Fitting a helical minibinder to a ketosteroid isomerase-like protein

A glycine sits partway along a surface helix of the target, a ketosteroid isomerase-like protein, leaving room where a side chain would normally stand. The starting design, a 64-residue minibinder, laid a phenylalanine against it. All structures and binding outcomes here came from prediction, and none was measured.

Target: MESQHMNQSRTEADEPSKTTAEEDVRAASDQFYSALEEMMNGDAGPMAEIWSHEGDVTATTELGGREEGWDAISGSMEGVAAACTDGTATRTDQLIRVTGDLAYELCTESLSATLAGEPITWEHRATNIYRKEDGKWKIVHQHADRNPELAEKVADMDA

Starting binder: SPMTAAQLAARYERLEEERKAALREVRRDGGASEEQEIELRKIALKLFLPAFYHRQAAREEARQ

Predicted structure:
Amino acid sequence: MESQHMNQSRTEADEPSKTTAEEDVRAASDQFYSALEEMMNGDAGPMAEIWSHEGDVTATTELGGREEGWDAISGSMEGVAAACTDGTATRTDQLIRVTGDLAYELCTESLSATLAGEPITWEHRATNIYRKEDGKWKIVHQHADRNPELAEKVADMDA
Amino acid sequence: SPMTAAQLAARYERLEEERKAALREVRRDGGASEEQEIELRKIALKLFLPAFYHRQAAREEARQ
Repeated sequence: MESQHMNQSRTEADEPSKTTAEEDVRAASDQFYSALEEMMNGDAGPMAEIWSHEGDVTATTELGGREEGWDAISGSMEGVAAACTDGTATRTDQLIRVTGDLAYELCTESLSATLAGEPITWEHRATNIYRKEDGKWKIVHQHADRNPELAEKVADMDA
Repeated sequence: SPMTAAQLAARYERLEEERKAALREVRRDGGASEEQEIELRKIALKLFLPAFYHRQAAREEARQ
């Protein structure tokens, strides 16, 4: 009796932890992409709010390589902020999956900015990994597909 | 032959050191003027992204 009366009215109760967690991760994604756009307009501060500051964070960017740890990642973000103006960032084709205290997001990022005086637009697939920390979802990893065309433009930008 | 990724990363490390030294010289007497800060920002805009790219490329080659 007791378990059934709770269960029969509770399709939403059986779903709310997944649905609520997915909504919370979607809100974290909204915050991350707002922060990304602000970074591409000169302010990396909002990124510090959505990223975990634990030592196990990583990033693999469209320019290649792997950054490890919050100190390296935040320093790179401050450098990007200093180098970019007129930034826009949008995501499409979003998919979110949540498993316990981990989540992943797949999307296509469409980006534009003025980089060292040159307006550039680029696009890639991205994977964002979130971890729930003290009740809040934080980015612990971002991957963007390599973009060799962007890399060529960037490699000689000081010329 | 073309420069290796390690040689390019070292080149950009030297350019960043030269920029830092120039900044210290400009600020020696209590800070840079507004014009000097604008010029230093233009240099940073031109150097950061190539420096970042070549540093990552050198790291990737070193793992071979």

That glycine was target G79, covered along with S76 and V80 by binder F48. On the same binder helix, the second, L45 and L49 met a nonpolar patch around target A83, while F52, Q56 and R59 lay along the target loop from L63 to E67. Each round made substitutions in the binder and was compared with the incumbent, the best design so far.

Round 1, F48Y+Q56E, was computed to be unfavorable. No reliable pose emerged. Tyrosine added a hydroxyl to the ring lying on target G79 and V80, and glutamate put a negative charge where Q56 had hydrogen-bonded to the acidic target E67. Either could have been responsible.

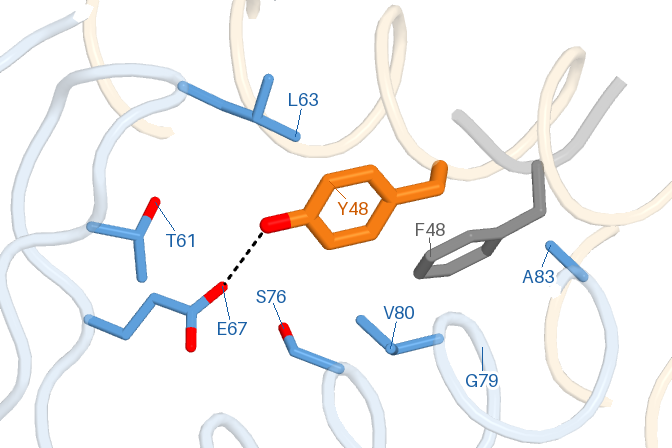
F48Y near target S76, G79 and V80, with the old side chain gray, the new one orange and target residues blue. Dashes in these pictures mark polar contacts in a single prediction; the text follows the consensus of the predictions, so the two can differ.

With K42R+L49M, round 2 was expected to give a stronger binder, and it became the incumbent. R42 reached target A116, whereas the lysine had lacked a lasting partner. The flexible M49 kept target V154 and added A155, but gave up A83, L115 and M157. The binder shifted, bringing its R41 onto target A83 and T85 and its A44 onto A82, while its Y12 left D158. The new seating may have mattered more than either side chain.

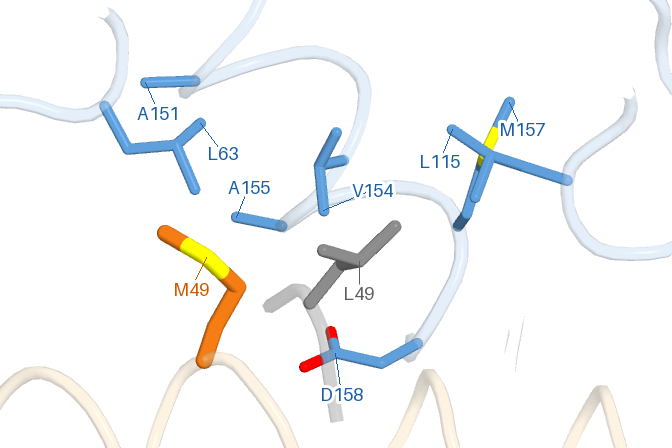
L49M near target L115, V154, A155 and M157.

In round 3, R42E+R55W was computed to be strongly unfavorable. Binder R42 had rested on target A116, and R55 had lain against A72 while hydrogen-bonding to S76. A charge reversal and a bulky ring might each have disrupted those contacts, but the variant had no dependable pose to inspect.

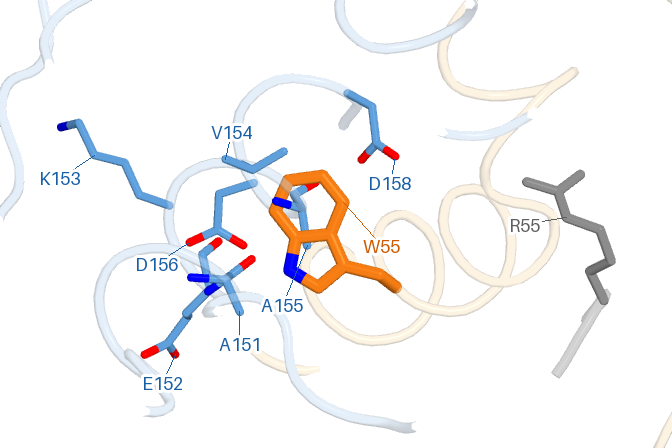
R55W, with the variant laid onto the earlier pose, near target V154, A155 and D158.

Round 4 tried A44Y+F52K+R59T+R63Q, and a much weaker binder was expected. Its placement was uncertain. Tyrosine may have been too large for the spot where binder A44 met target A82 and A83, and lysine replaced the ring covering L63. The variant also lost R59, which had touched target E68. Any relief from removing R63, close to the like-charged target R66, was not enough.

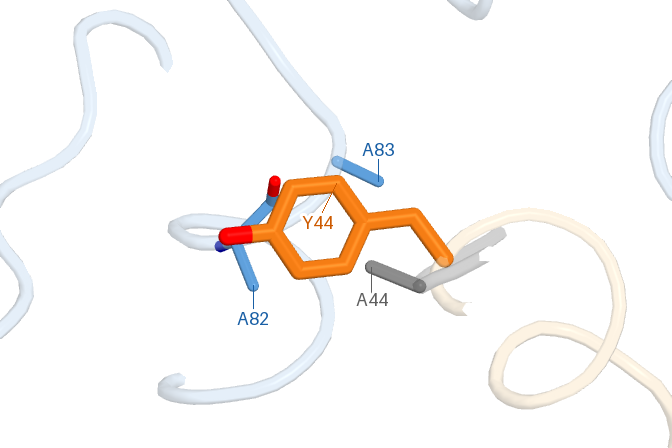
A44Y, with the variant laid onto the earlier pose, beside target A82 and A83.

S1E+R14E+L23E+H54K, in round 5, was computed to be favorable and was carried forward. None of these positions held a steady target contact before or after. Elsewhere, binder R11 gained a salt bridge to target D158 and M49 reached L63, while F48 and R55 lost S76 and Q56 lost G65. The effect was presumably indirect, perhaps through the binder's altered surface charge.

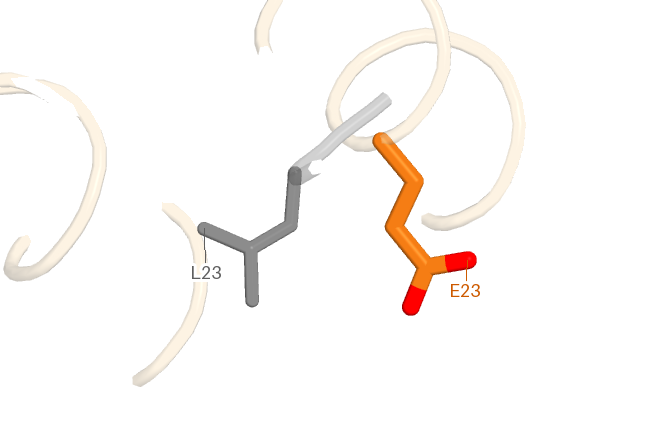
L23E, with no target residue close enough to draw.

Round 6 brought L45V+K46R+F48Y+F52K, which was expected to be a far weaker binder. The model could not place it with confidence. Binder L45 had touched target L115 and M157, K46 had touched D158, and both phenylalanines had covered L63. Shortening the leucine while making both ring positions more polar probably eroded the nonpolar face.

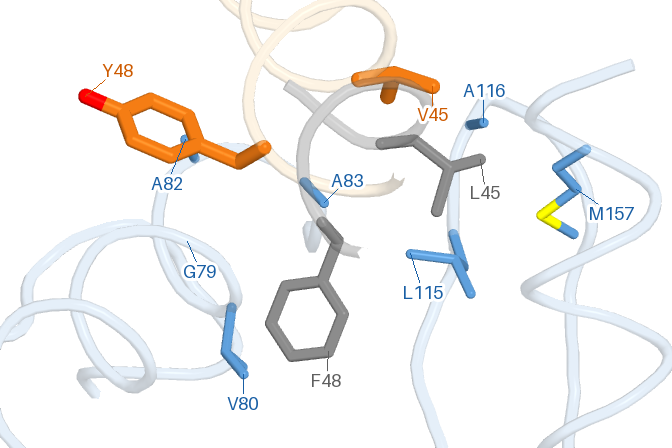
F48Y and L45V near target G79, V80, A83 and M157.

For round 7, R11E+R41W+F48S+Q56S was computed to be highly unfavorable, leaving no trustworthy pose. Glutamate put a like charge in place of the salt-bridge partner of target D158, and tryptophan added bulk by T85. The serines removed the ring over G79 and shortened the side chain bonded to the backbone of R66. The blame could not be divided.

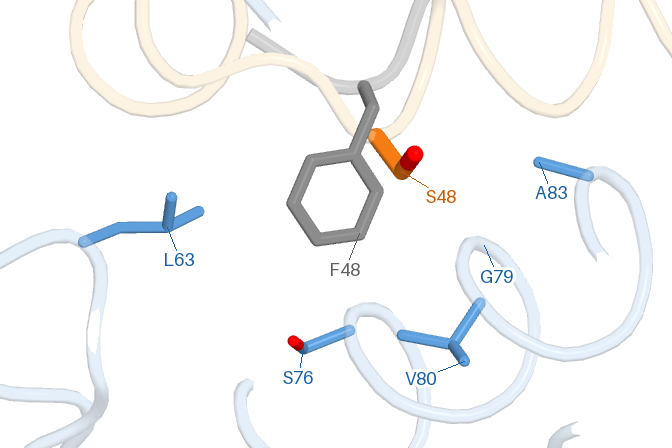
F48S, with the variant laid onto the earlier pose, near target L63, G79 and V80.

A much weaker binder was also expected from R41Y+R63K in round 8. No clear pose was found. Binder R63 had no stable contact by then, whereas R41 lay on target T85, so the stiffer tyrosine was the more obvious suspect, though it was not tested alone.

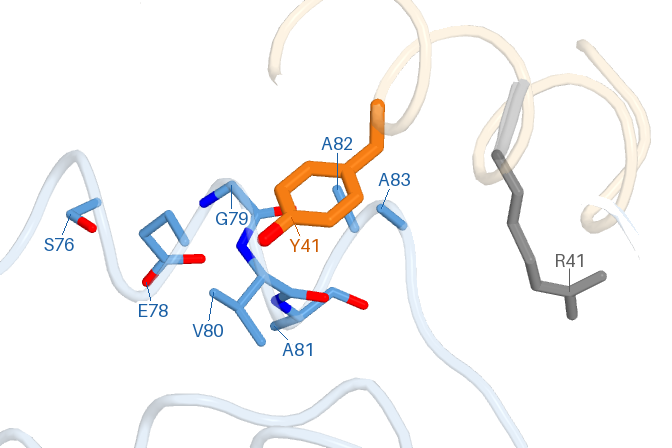
R41Y, with the variant laid onto the earlier pose, near target G79, A82 and A83.

Round 9 made the single substitution E16Q, computed to be strongly unfavorable. Binder E16, on the first helix, had no regular target partner, yet the variant lacked a reliable pose. The contacts did not explain this, a reason for caution about the other unplaced variants too.

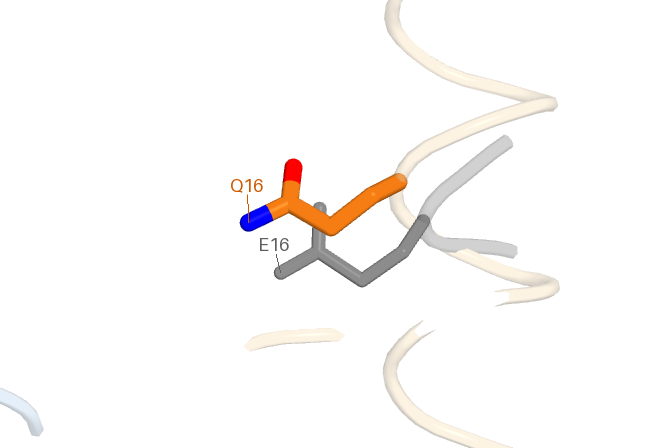
E16Q, with no target residue near enough to show.

In round 10, A44V+L45R+R55L+R59E was expected to be a far weaker binder. Its position was unresolved. Valine added bulk against target A82 and A83, and arginine brought charge to the site facing L115 and M157. Binder R55 and R59 had formed salt bridges with target E67 and E68, respectively, which neither replacement could supply.

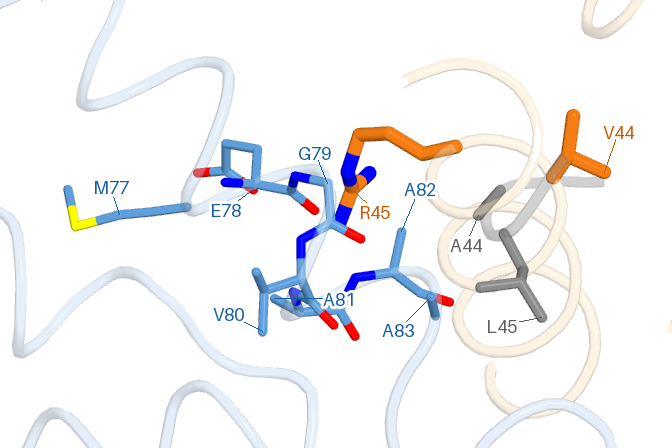
L45R and A44V, with the variant laid onto the earlier pose, near target V80, A82 and A83.

R41A+F48A followed in round 11 and was computed to be very unfavorable, again without a convincing pose. Methyl groups could hardly replace binder R41 on target T85 or F48 across L63, G79 and V80, so lost packing was a plausible cause.

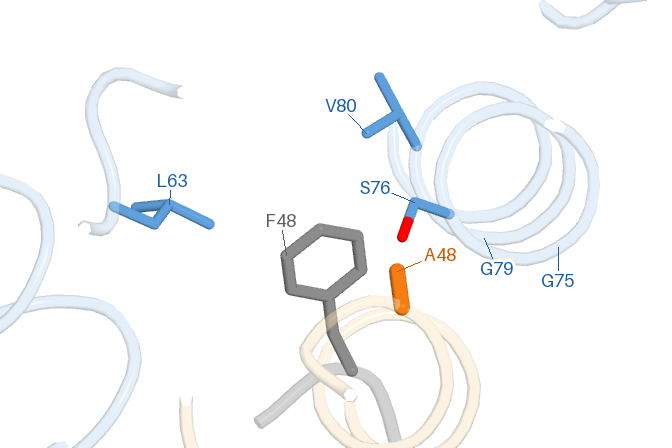
F48A near target L63, G79 and V80.

Round 12 changed one residue, P50A, and a much stronger binder was expected. It took over as the incumbent. The proline had only grazed target D158, and alanine made no lasting contact. Proline lacks the backbone hydrogen that a helix uses for bonding, so alanine probably let the second helix sit more regularly. Consistent with that, binder F48 and R55 regained target S76 and Q56 regained G65, although M49 left L63.

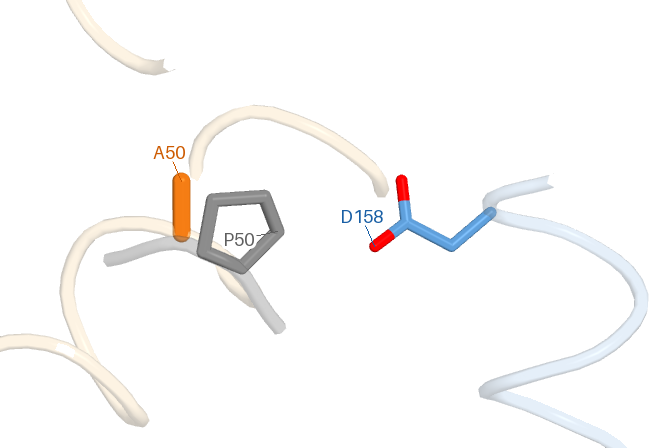
P50A beside target D158.

R55Y, in round 13, was computed to be roughly neutral, and the incumbent stayed. Arginine had formed a salt bridge with target E67, touched A72 and hydrogen-bonded to S76. Tyrosine lay against E67 and A72 and bonded to the backbone of E68, while binder R41 lost target A83. The new contacts apparently made up for the old, so positive charge was not essential here.

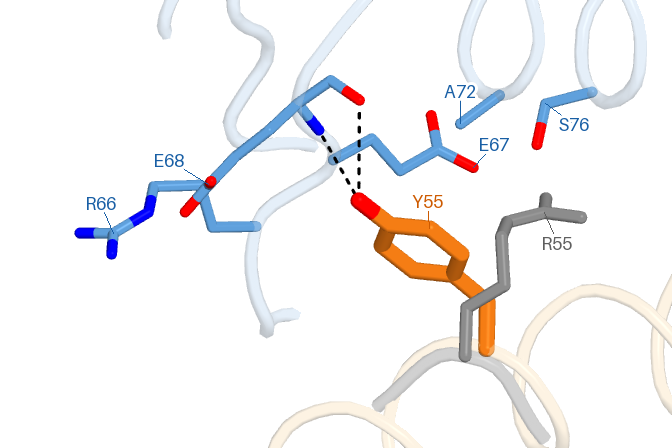
R55Y among target E67, E68, A72 and S76.

Round 14 combined L45F+F48Y+F52P+R55K and was expected to yield a much weaker binder. No pose was well supported. Larger side chains replaced those on target A83 and G79, and a shorter one replaced the arginine linking E67 and S76. Proline removed the ring on L63 and may also have distorted the binding helix.

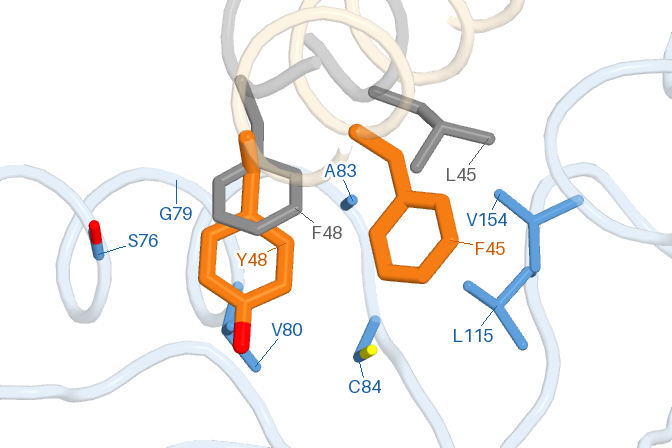
L45F and F48Y near target G79, V80, A83 and L115.

In round 15, K46R+F52I was computed to be unfavorable. Binder R46 touched target D158 just as lysine had. I52, however, only brushed target E67 and S76, where phenylalanine had rested on L63 and E67. Binder M49 picked up L63, and Q56 moved its hydrogen bond from the backbone of target R66 to that of G64. Isoleucine's shorter reach was the likelier cause, though it was not isolated.

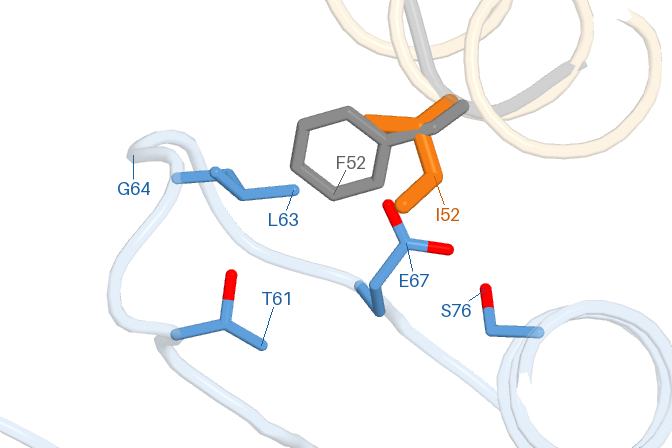
F52I near target L63, E67 and S76.

Round 16, R42L+A44V+R55Y+Q56H, was computed to be strongly unfavorable and could not be placed reliably. R55Y had been tolerated alone, which pointed to the other substitutions or their combination. These altered the residue reaching target A116, enlarged the one against A82 and A83, and replaced the glutamine bonded to the backbone of R66.

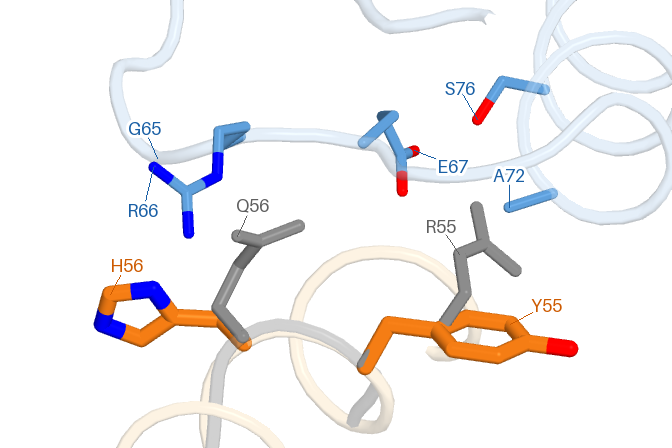
R55Y and Q56H, with the variant laid onto the earlier pose, near target G65, R66, E67 and A72.

The best design was the round 12 incumbent, carrying S1E+R14E+L23E+K42R+L49M+P50A+H54K. It had a confidently modelled interface and was expected to be a far stronger binder than the start.

Final binder: EPMTAAQLAARYEELEEERKAAEREVRRDGGASEEQEIELRRIALKLFMAAFYKRQAAREEARQ

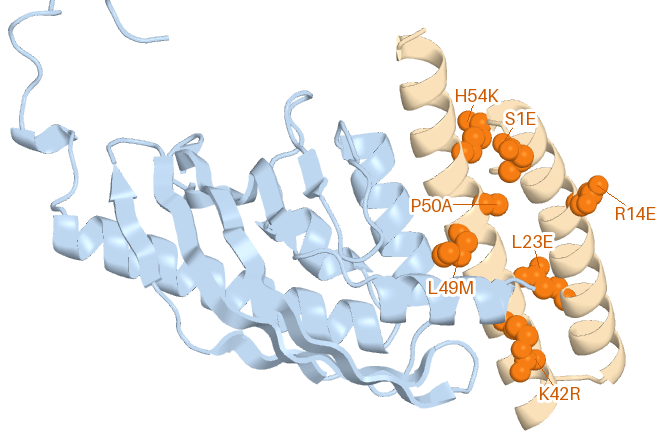
The final complex, with the target pale blue, the binder pale orange and side chains that differ from the start as orange spheres.

The predictions favored a regular second helix, with alanine rather than proline at binder position 50. Its central face carried phenylalanine at 48 over target S76, G79 and V80 and at 52 against L63 and E67, a small residue at 44 against A82 and A83, leucine at 45 on A83 and M157, and methionine at 49 on V154. Long polar side chains lined the edges: binder R41 and R42 by target T85 and A116, R11 and K46 by D158, Q56 at the backbone of R66, and arginine or tyrosine at 55 by E67.

The predictions disfavored variants that replaced either phenylalanine, enlarged position 44 or put charge on the nonpolar face, although those substitutions always came in combinations. They also favored keeping binder E16, for reasons the interface did not reveal.